# Tuning an antibody against a DUF1797 family protein

The target, a DUF1797 family protein from Streptococcaceae: MKSHLLAIMNRLNRLVEGGDPKETYNFEREGEVMLTVSYSPEDEAFALRYPKQKDASLFDDIDLVAIEIYDMIY

The starting antibody Fv: VH: EVQLLESGGGLVQPGGSLRLSCAASGFTLSDRLSSWVRQAPGKGLEWVSAIIGTRGSTYYADSVKGRFTISRDNSKNTLYLQMNSLRAEDTAVYYCAKKDRLIVYWGQGTLVTVSS VL: DIQMTQSPSSLSASVGDRVTITCRASQSIVYRLNWYQQKPGKAPKLLIYAASSLQSGVPSRFSGSGSGTDFTLTISSLQPEDFATYYCQQTYKLVNWTFGQGTKVEIK

Backbone model:
């Protein structure tokens, strides 16, 4: 059994370890980008950007980000 | 002990400006998220603005974006809210708030009245 | 934006009554919900954080439960000092905090 949540967490950890606030990952559902994720080391926060939303949603907890992504794509 | 004390509220005419201050003690503002939350008379609580991180990234509610500016003076451990182009609907008690992980600490509030 | 809807808007109760207030989020906020008590002219006072964790110094008659979208604040035996307005707040997002509209608990 493959874990979708584990795959999401691995990508989020790479963002945190990379430490580049300009680096982003896209998360897709059926070929469409549902959200884009970045991480700011100075703010210790993730930014999630949705195509239909003007402002980013901010999270200070990697678990909440993983849940949000999972709910958006699966 | 964590204490937040707001000041600078008062009566101002529509279109006017006012600067609120929040003096912090018992913690350092630059380490965590600091926020302004307002409550119109007889109404509920509305988030206004936040400043986060050591860099001081700023965020605003749509209702105040472009008119209000949050800032922080780390040497004075003080949070500010510069309010420009004030409207009657900005009348409220303004609370300084600070998030430390899951807990939010609140000041006692300062009243801003926007009236002719 | 995450909308928080409280129920009821007001209630009347007697000392000793069990009081239940509900809060519903427009999307899952997992467990990231705070409950506050506010008395006239005072700042909000934190009662419960993370849905069910009791803040230091808050009497044990206050309890919180729920996860996802539906949350409950319970006062097991209402005391005279508990007549106040209660608010829920989502803390799921780091900024853009949203609050329930409040529940006023009045003496019957």
């Amino acid at each position: 059994m493959k874990s979708h949540l584990l795959a999401i967490m691995n990508r989020l950890n790479r963002l945190v370890e990379g430490g580049d606030p300009k680096e982003t990952y896209n998360f897709e559902r059926e070929g469409e980008v549902m959200l884009t994720v970045s991480y700011s080391p100075e703010d210790e926060a993730f930014a999630l950007r949705y195509p239909k939303q003007k402002d980013a949603s901010l999270f200070d907890d990697i678990d909440l980000v993983a849940i949000e992504i999972y709910d958006m794509i699966y | 002990e964590v204490q937040l004390l707001e000041s600078g509220g008062g009566l101002v005419q529509p279109g006017g400006s006012l600067r609120l201050s929040c003096a912090a003690s018992g913690f350092t503002l630059s380490d965590r998220l600091s926020s302004w939350v307002r409550q119109a008379p007889g109404k509920g609580l509305e988030w206004v603005s936040a400043i986060i991180g050591t860099r001081g990234s700023t965020y605003y509610a749509d209702s105040v974006k472009g008119r209000f500016t949050i800032s922080r003076d780390n040497s004075k451990n003080t949070l500010y809210l510069q309010m420009n182009s004030l409207r009657a609907e900005d009348t409220a008690v303004y609370y300084c708030a600070k998030k430390d992980r899951l807990i939010v600490y609140w000041g006692q509030g300062t009243l801003v009245t926007v009236s002719s | 934006d995450i909308q928080m809807t409280q129920s009821p808007s007001s209630l009347s109760a007697s000392v000793g009554d069990r009081v239940t207030i509900t809060c519903r989020a427009s999307q899952s906020i997992v467990y990231r919900l705070n409950w506050y008590q506010q008395k006239p002219g005072k700042a909000p006072k934190l009662l419960i954080y993370a849905a069910s964790s009791l803040q230091s110094g808050v009497p044990s008659r206050f309890s919180g439960s729920g996860s996802g979208t539906d949350f409950t604040l319970t006062i097991s035996s209402l005391q005279p000092e508990d007549f106040a307005t209660y608010y829920c707040q989502q803390t799921y997002k780091l900024v853009n905090w949203t609050f329930g509209q409040g529940t006023k608990v009045e003496i019957k």

The site on the target combines helix residues L64, I67 and E68, strand residues E44, A45, S57, L58 and F59, and the acidic loop residues E42, D43, D55, D60 and D61. Antibody residues are numbered sequentially along each chain.

All structures and outcomes here are computer predictions, untested by experiment. Each variant is built on the running best and compared with it.

## Light-chain Y92W

Is predicted binding lower or higher after Y92W? Much lower. In CDR-L3, the tyrosine rests against target F59 and L64 and hydrogen-bonds to E68. With tryptophan, the antibody cannot be placed reliably. The larger ring lacks the hydroxyl and may fit poorly, so the starting design stays.

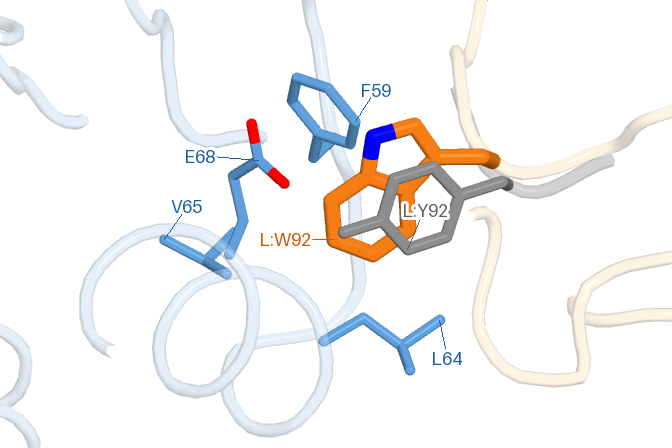
Light-chain Y92W near target F59, L64, V65 and E68, with the old side chain gray, the new one orange and target residues blue. Throughout, dashed lines are the polar contacts of just the one model drawn; a bond that most other predictions lack is treated as absent in the text.

## Heavy-chain R101D

Is binding lost with R101D? No, a gain is predicted. Neither residue at this CDR-H3 position touches the target consistently, so contacts don't explain the result. R101D is carried forward in the new running best.

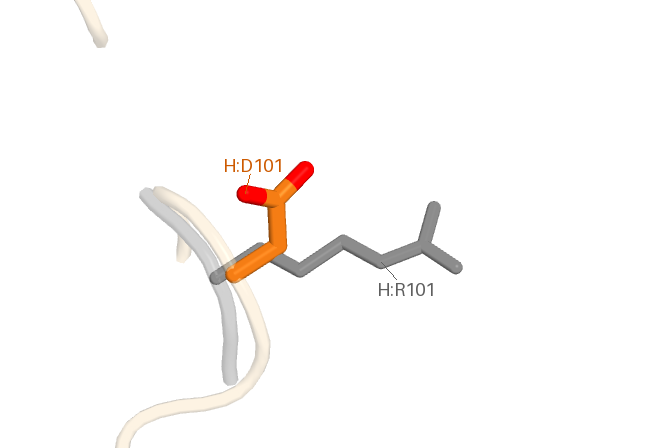
Heavy-chain R101D, with no target residue close enough to draw.

## Heavy-chain I52H + R55H + light-chain Y92E

Is the predicted effect of these mutations on affinity positive, negative or null? Strongly negative. In CDR-H2, I52 lies against target D43, while R55 touches E42 and forms a salt bridge with D43. The variant has no dependable binding pose. Histidine is mostly uncharged, and light-chain E92 could repel target E68, but the blame cannot be divided.

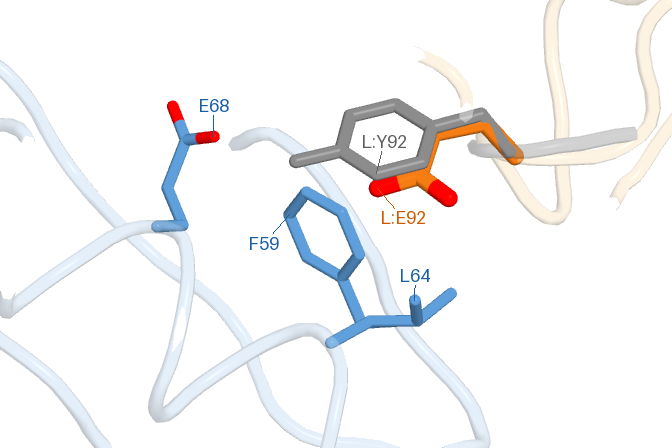
Light-chain Y92E near target F59, L64 and E68, with the variant laid onto the earlier design's pose.

## Light-chain R32Y

Can R32Y out-bind the running best? No, it is predicted to fall far short. This CDR-L1 arginine forms salt bridges with target D60 and D61 and leans on D61 and L64. Tyrosine leaves the pose uncertain, probably because a neutral ring cannot pair with those acids as arginine does.

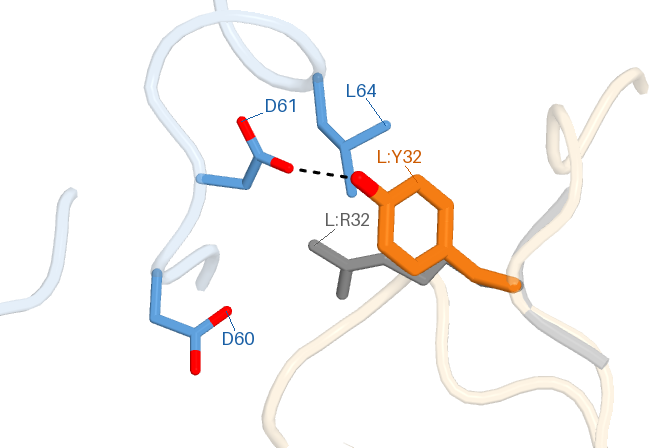
Light-chain R32Y beside target D60, D61 and L64.

## Light-chain K93G

What should K93G do to target engagement? Weaken it, by prediction. The CDR-L3 lysine hydrogen-bonds to target S57 and lies along S57 and F59, whereas glycine only grazes L58 and F59. Removing the side chain probably costs contact surface and loosens the loop.

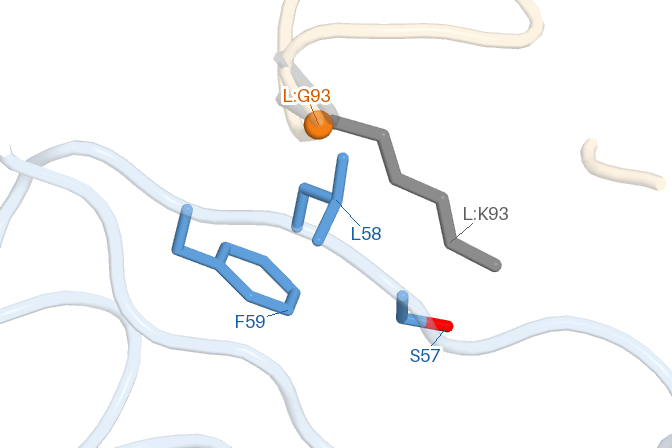
Light-chain K93G beside target S57, L58 and F59.

## Light-chain Y92R

Does Y92R lower or raise computed binding? It lowers it. Arginine keeps contact with target F59 and replaces the hydrogen bond to E68 with a salt bridge, but loses L64. Together with the tryptophan result, this suggests that tyrosine's particular shape and hydroxyl suit this partly hydrophobic spot.

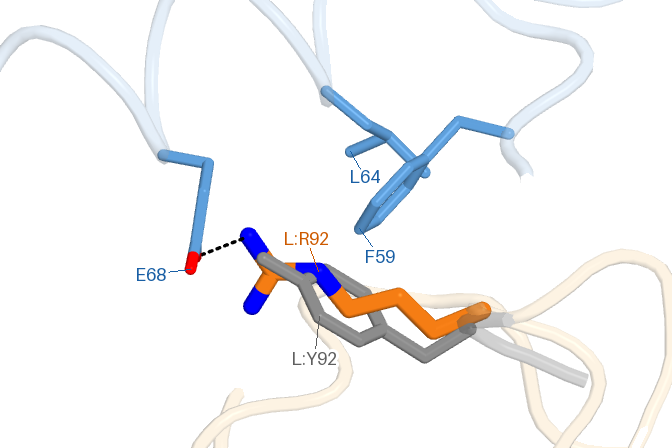
Light-chain Y92R near target F59, L64 and E68.

## Light-chain L94E

Is binding lost with L94E? Yes, predicted binding declines sharply. This CDR-L3 leucine nestles against target L58 and D60, and its backbone hydrogen-bonds to that of L58. The glutamate variant finds no reliable pose. A negative charge between a leucine and an aspartate is likely unwelcome, as is the loss of hydrophobic contact.

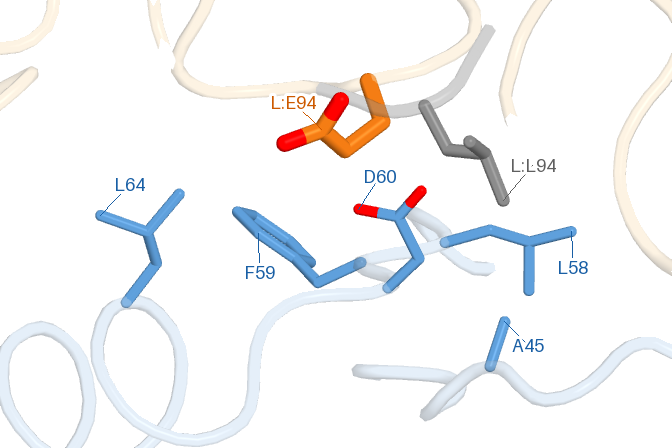
Light-chain L94E among target A45, L58, F59, D60 and L64.

## Light-chain V30P

Is V30P positive, negative or null for modelled affinity? Strongly negative. Valine in CDR-L1 sits against L64 on the target's helix, and proline only brushes it. Proline also restricts the backbone, which may distort the loop carrying light-chain R32.

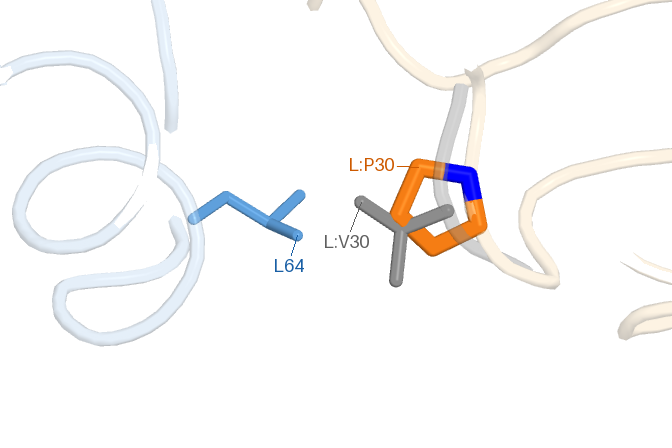
Light-chain V30P beside target L64.

## Heavy-chain G53I

Can the G53I variant out-bind the running best? No, the prediction has it falling short. Glycine in CDR-H2 skims target E42 and D43, while isoleucine makes no lasting contact. The loop may need glycine's small size or flexibility to approach these acids.

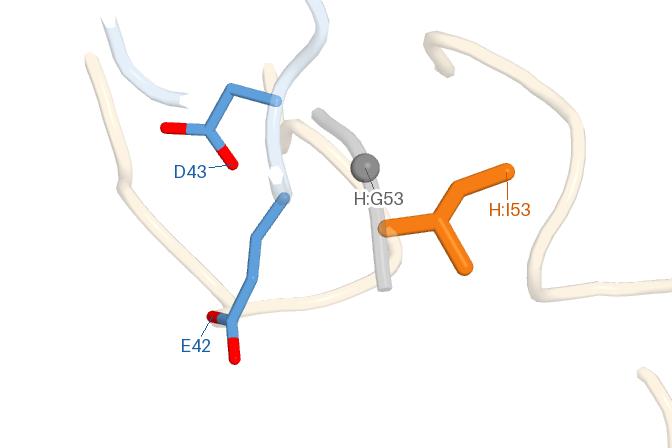
Heavy-chain G53I near target E42 and D43.

## Heavy-chain Y59G

What is the expected consequence of Y59G for engagement? Probably much weaker engagement. The CDR-H2 tyrosine covers target L58, and with glycine the complex has no trustworthy arrangement. Deleting the ring likely removes hydrophobic support for the target's strand.

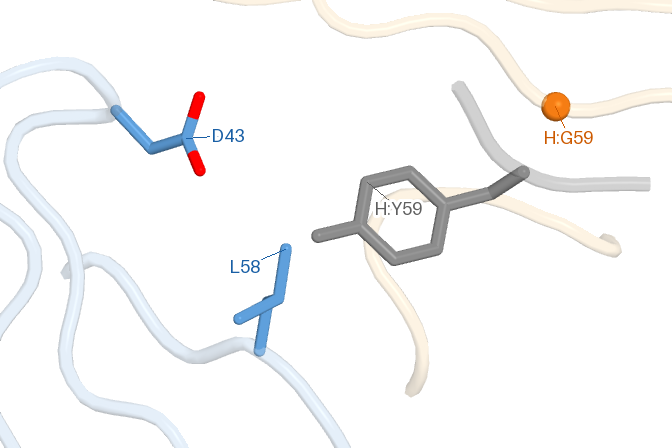
Heavy-chain Y59G near target D43 and L58.

## Heavy-chain I52S + R55Y + light-chain L94S

Is predicted binding lower or higher after this combination? Much lower. The original heavy-chain residues meet target E42 and D43, and light-chain L94 meets L58 and D60. The variant cannot be positioned with confidence. It gives up a positive charge and hydrophobic side chains together, so no single cause can be identified.

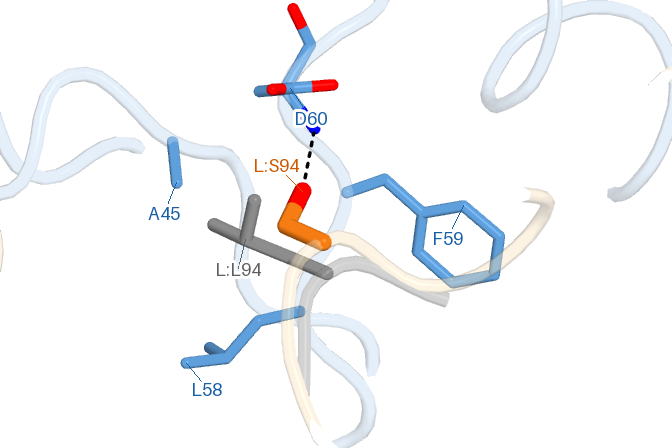
Light-chain L94S among target A45, L58, F59 and D60.

## Light-chain K93L

Is binding lost with K93L? No, computed binding improves. Leucine gives up lysine's contact with target S57, including the hydrogen bond, but still presses against F59. Since glycine fared worse, the useful feature appears to be nonpolar bulk against that ring. K93L joins R101D in the running best.

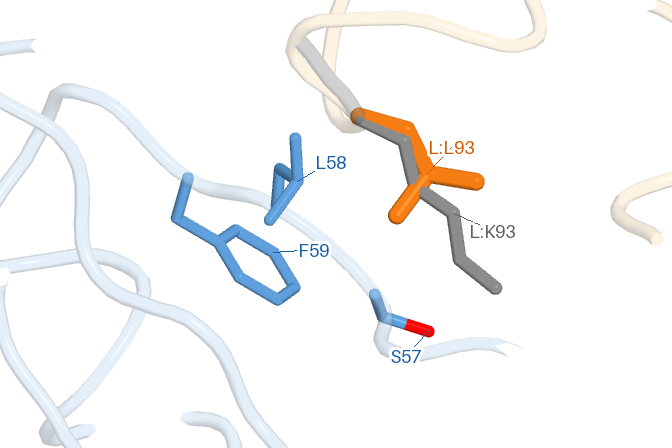
Light-chain K93L beside target S57, L58 and F59.

## Heavy-chain Y59L

Is the predicted effect of Y59L positive, negative or null? Negative. Leucine touches target L58 just as tyrosine does, so the contact partner alone doesn't explain the drop. The setback is smaller than with glycine, suggesting that bulk helps and a broad aromatic ring helps more.

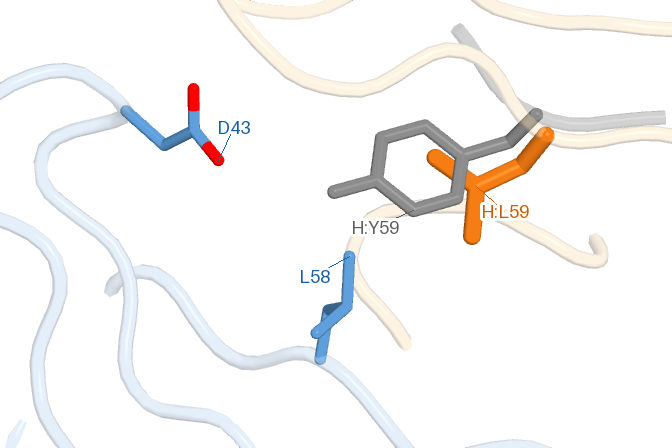
Heavy-chain Y59L near target D43 and L58.

## Heavy-chain L33A + T54R + K99G

Can this variant out-bind the running best? No, it is computed to fall far short. Position 33 in CDR-H1 has no steady target contact either way, and position 54 in CDR-H2 keeps its backbone hydrogen bond to target E42. In CDR-H3, K99G removes the salt bridge to D60.

Elsewhere, heavy-chain R55 gains a salt bridge with target D43, while light-chain R32 stops resting on D61. The missing bridge to D60 is a plausible cause, though these mutations are not separated.

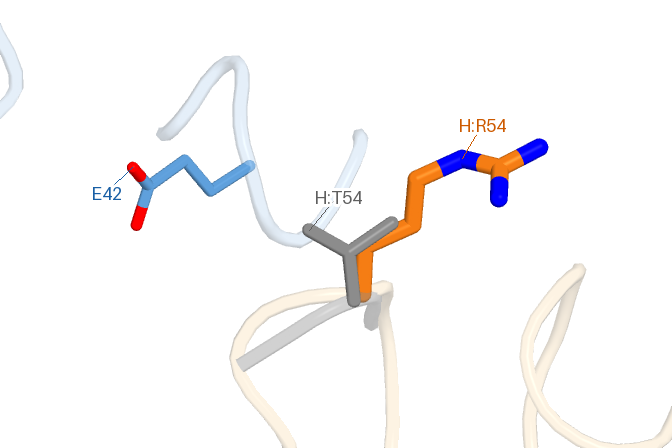
Heavy-chain T54R beside target E42.

## Heavy-chain G56D + K99E + D101N

What should these mutations do to engagement? Probably weaken it greatly, the prediction says. Positions 56 and 101 make no steady target contact before or after. K99E replaces the salt bridge with a like charge near target D60. Light-chain R32 also loses its close fit to D61, and light-chain L94 its contact with F59. Repulsion is a reasonable suspect, but the other mutations may contribute.

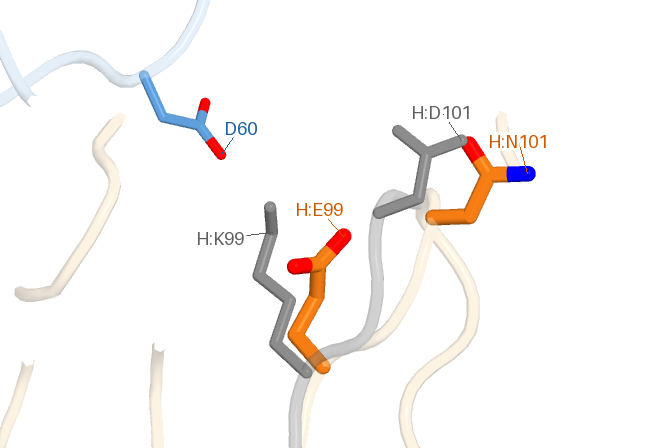
Heavy-chain K99E + D101N with target D60.

## Heavy-chain T58S + K99R + D100Q

Is predicted binding lower or higher after these mutations? Higher. Arginine preserves the salt bridge to target D60, while positions 58 and 100 make no consistent target contact in either form. Arginine's broader charged group may suit the aspartate, and D100Q removes a negative charge from an antibody facing an acidic site. No mutation can take sole credit, and all are carried forward.

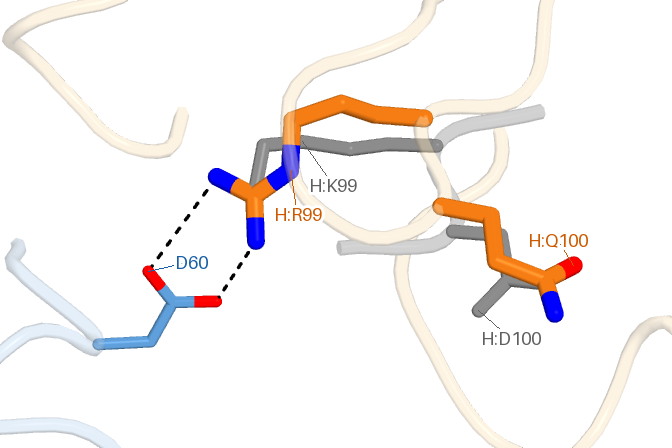
Heavy-chain K99R + D100Q with target D60.

## The resulting design

The best design overall carries heavy-chain T58S + K99R + D100Q + R101D and light-chain K93L. It is predicted to bind far better than the start, with moderate confidence in the modelled interface.

Its sequence: VH: EVQLLESGGGLVQPGGSLRLSCAASGFTLSDRLSSWVRQAPGKGLEWVSAIIGTRGSSYYADSVKGRFTISRDNSKNTLYLQMNSLRAEDTAVYYCAKRQDLIVYWGQGTLVTVSS VL: DIQMTQSPSSLSASVGDRVTITCRASQSIVYRLNWYQQKPGKAPKLLIYAASSLQSGVPSRFSGSGSGTDFTLTISSLQPEDFATYYCQQTYLLVNWTFGQGTKVEIK

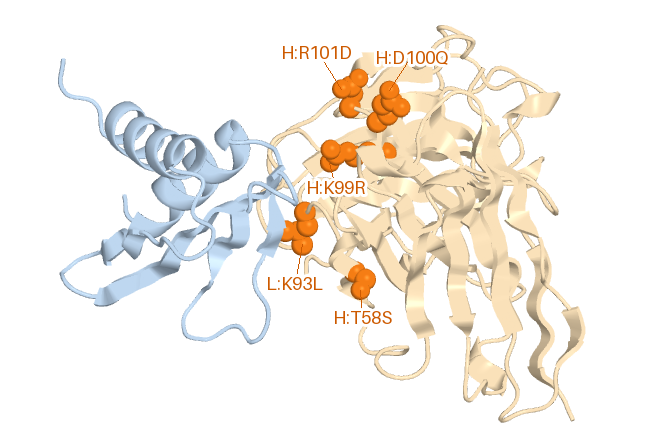
The whole final complex, with the target pale blue, the antibody pale orange and side chains that differ from the start as orange spheres.

## What this target wants

The predictions favor hydrophobic coverage of target L58, F59 and L64. That means leucines at light-chain 93 and 94, valine at light-chain 30, and tyrosines at heavy-chain 59 and light-chain 92, the latter also hydrogen-bonding to target E68.

For the acidic loops, they favor positive partners: light-chain R32 at target D61, and a basic residue at heavy-chain 99, arginine in the best design, at D60. Heavy-chain I52 and R55 stay beside target E42 and D43, though neither is tested alone. Charge seems to matter by location, since heavy-chain R101D and light-chain K93L each remove a positive charge and improve predicted binding.

The predictions argue against acids facing target D60, glycine in place of contacting side chains, bulk at heavy-chain 53 and proline at light-chain 30. They also argue against trading the well-fitted light-chain Y92 for a bigger ring or a salt bridge.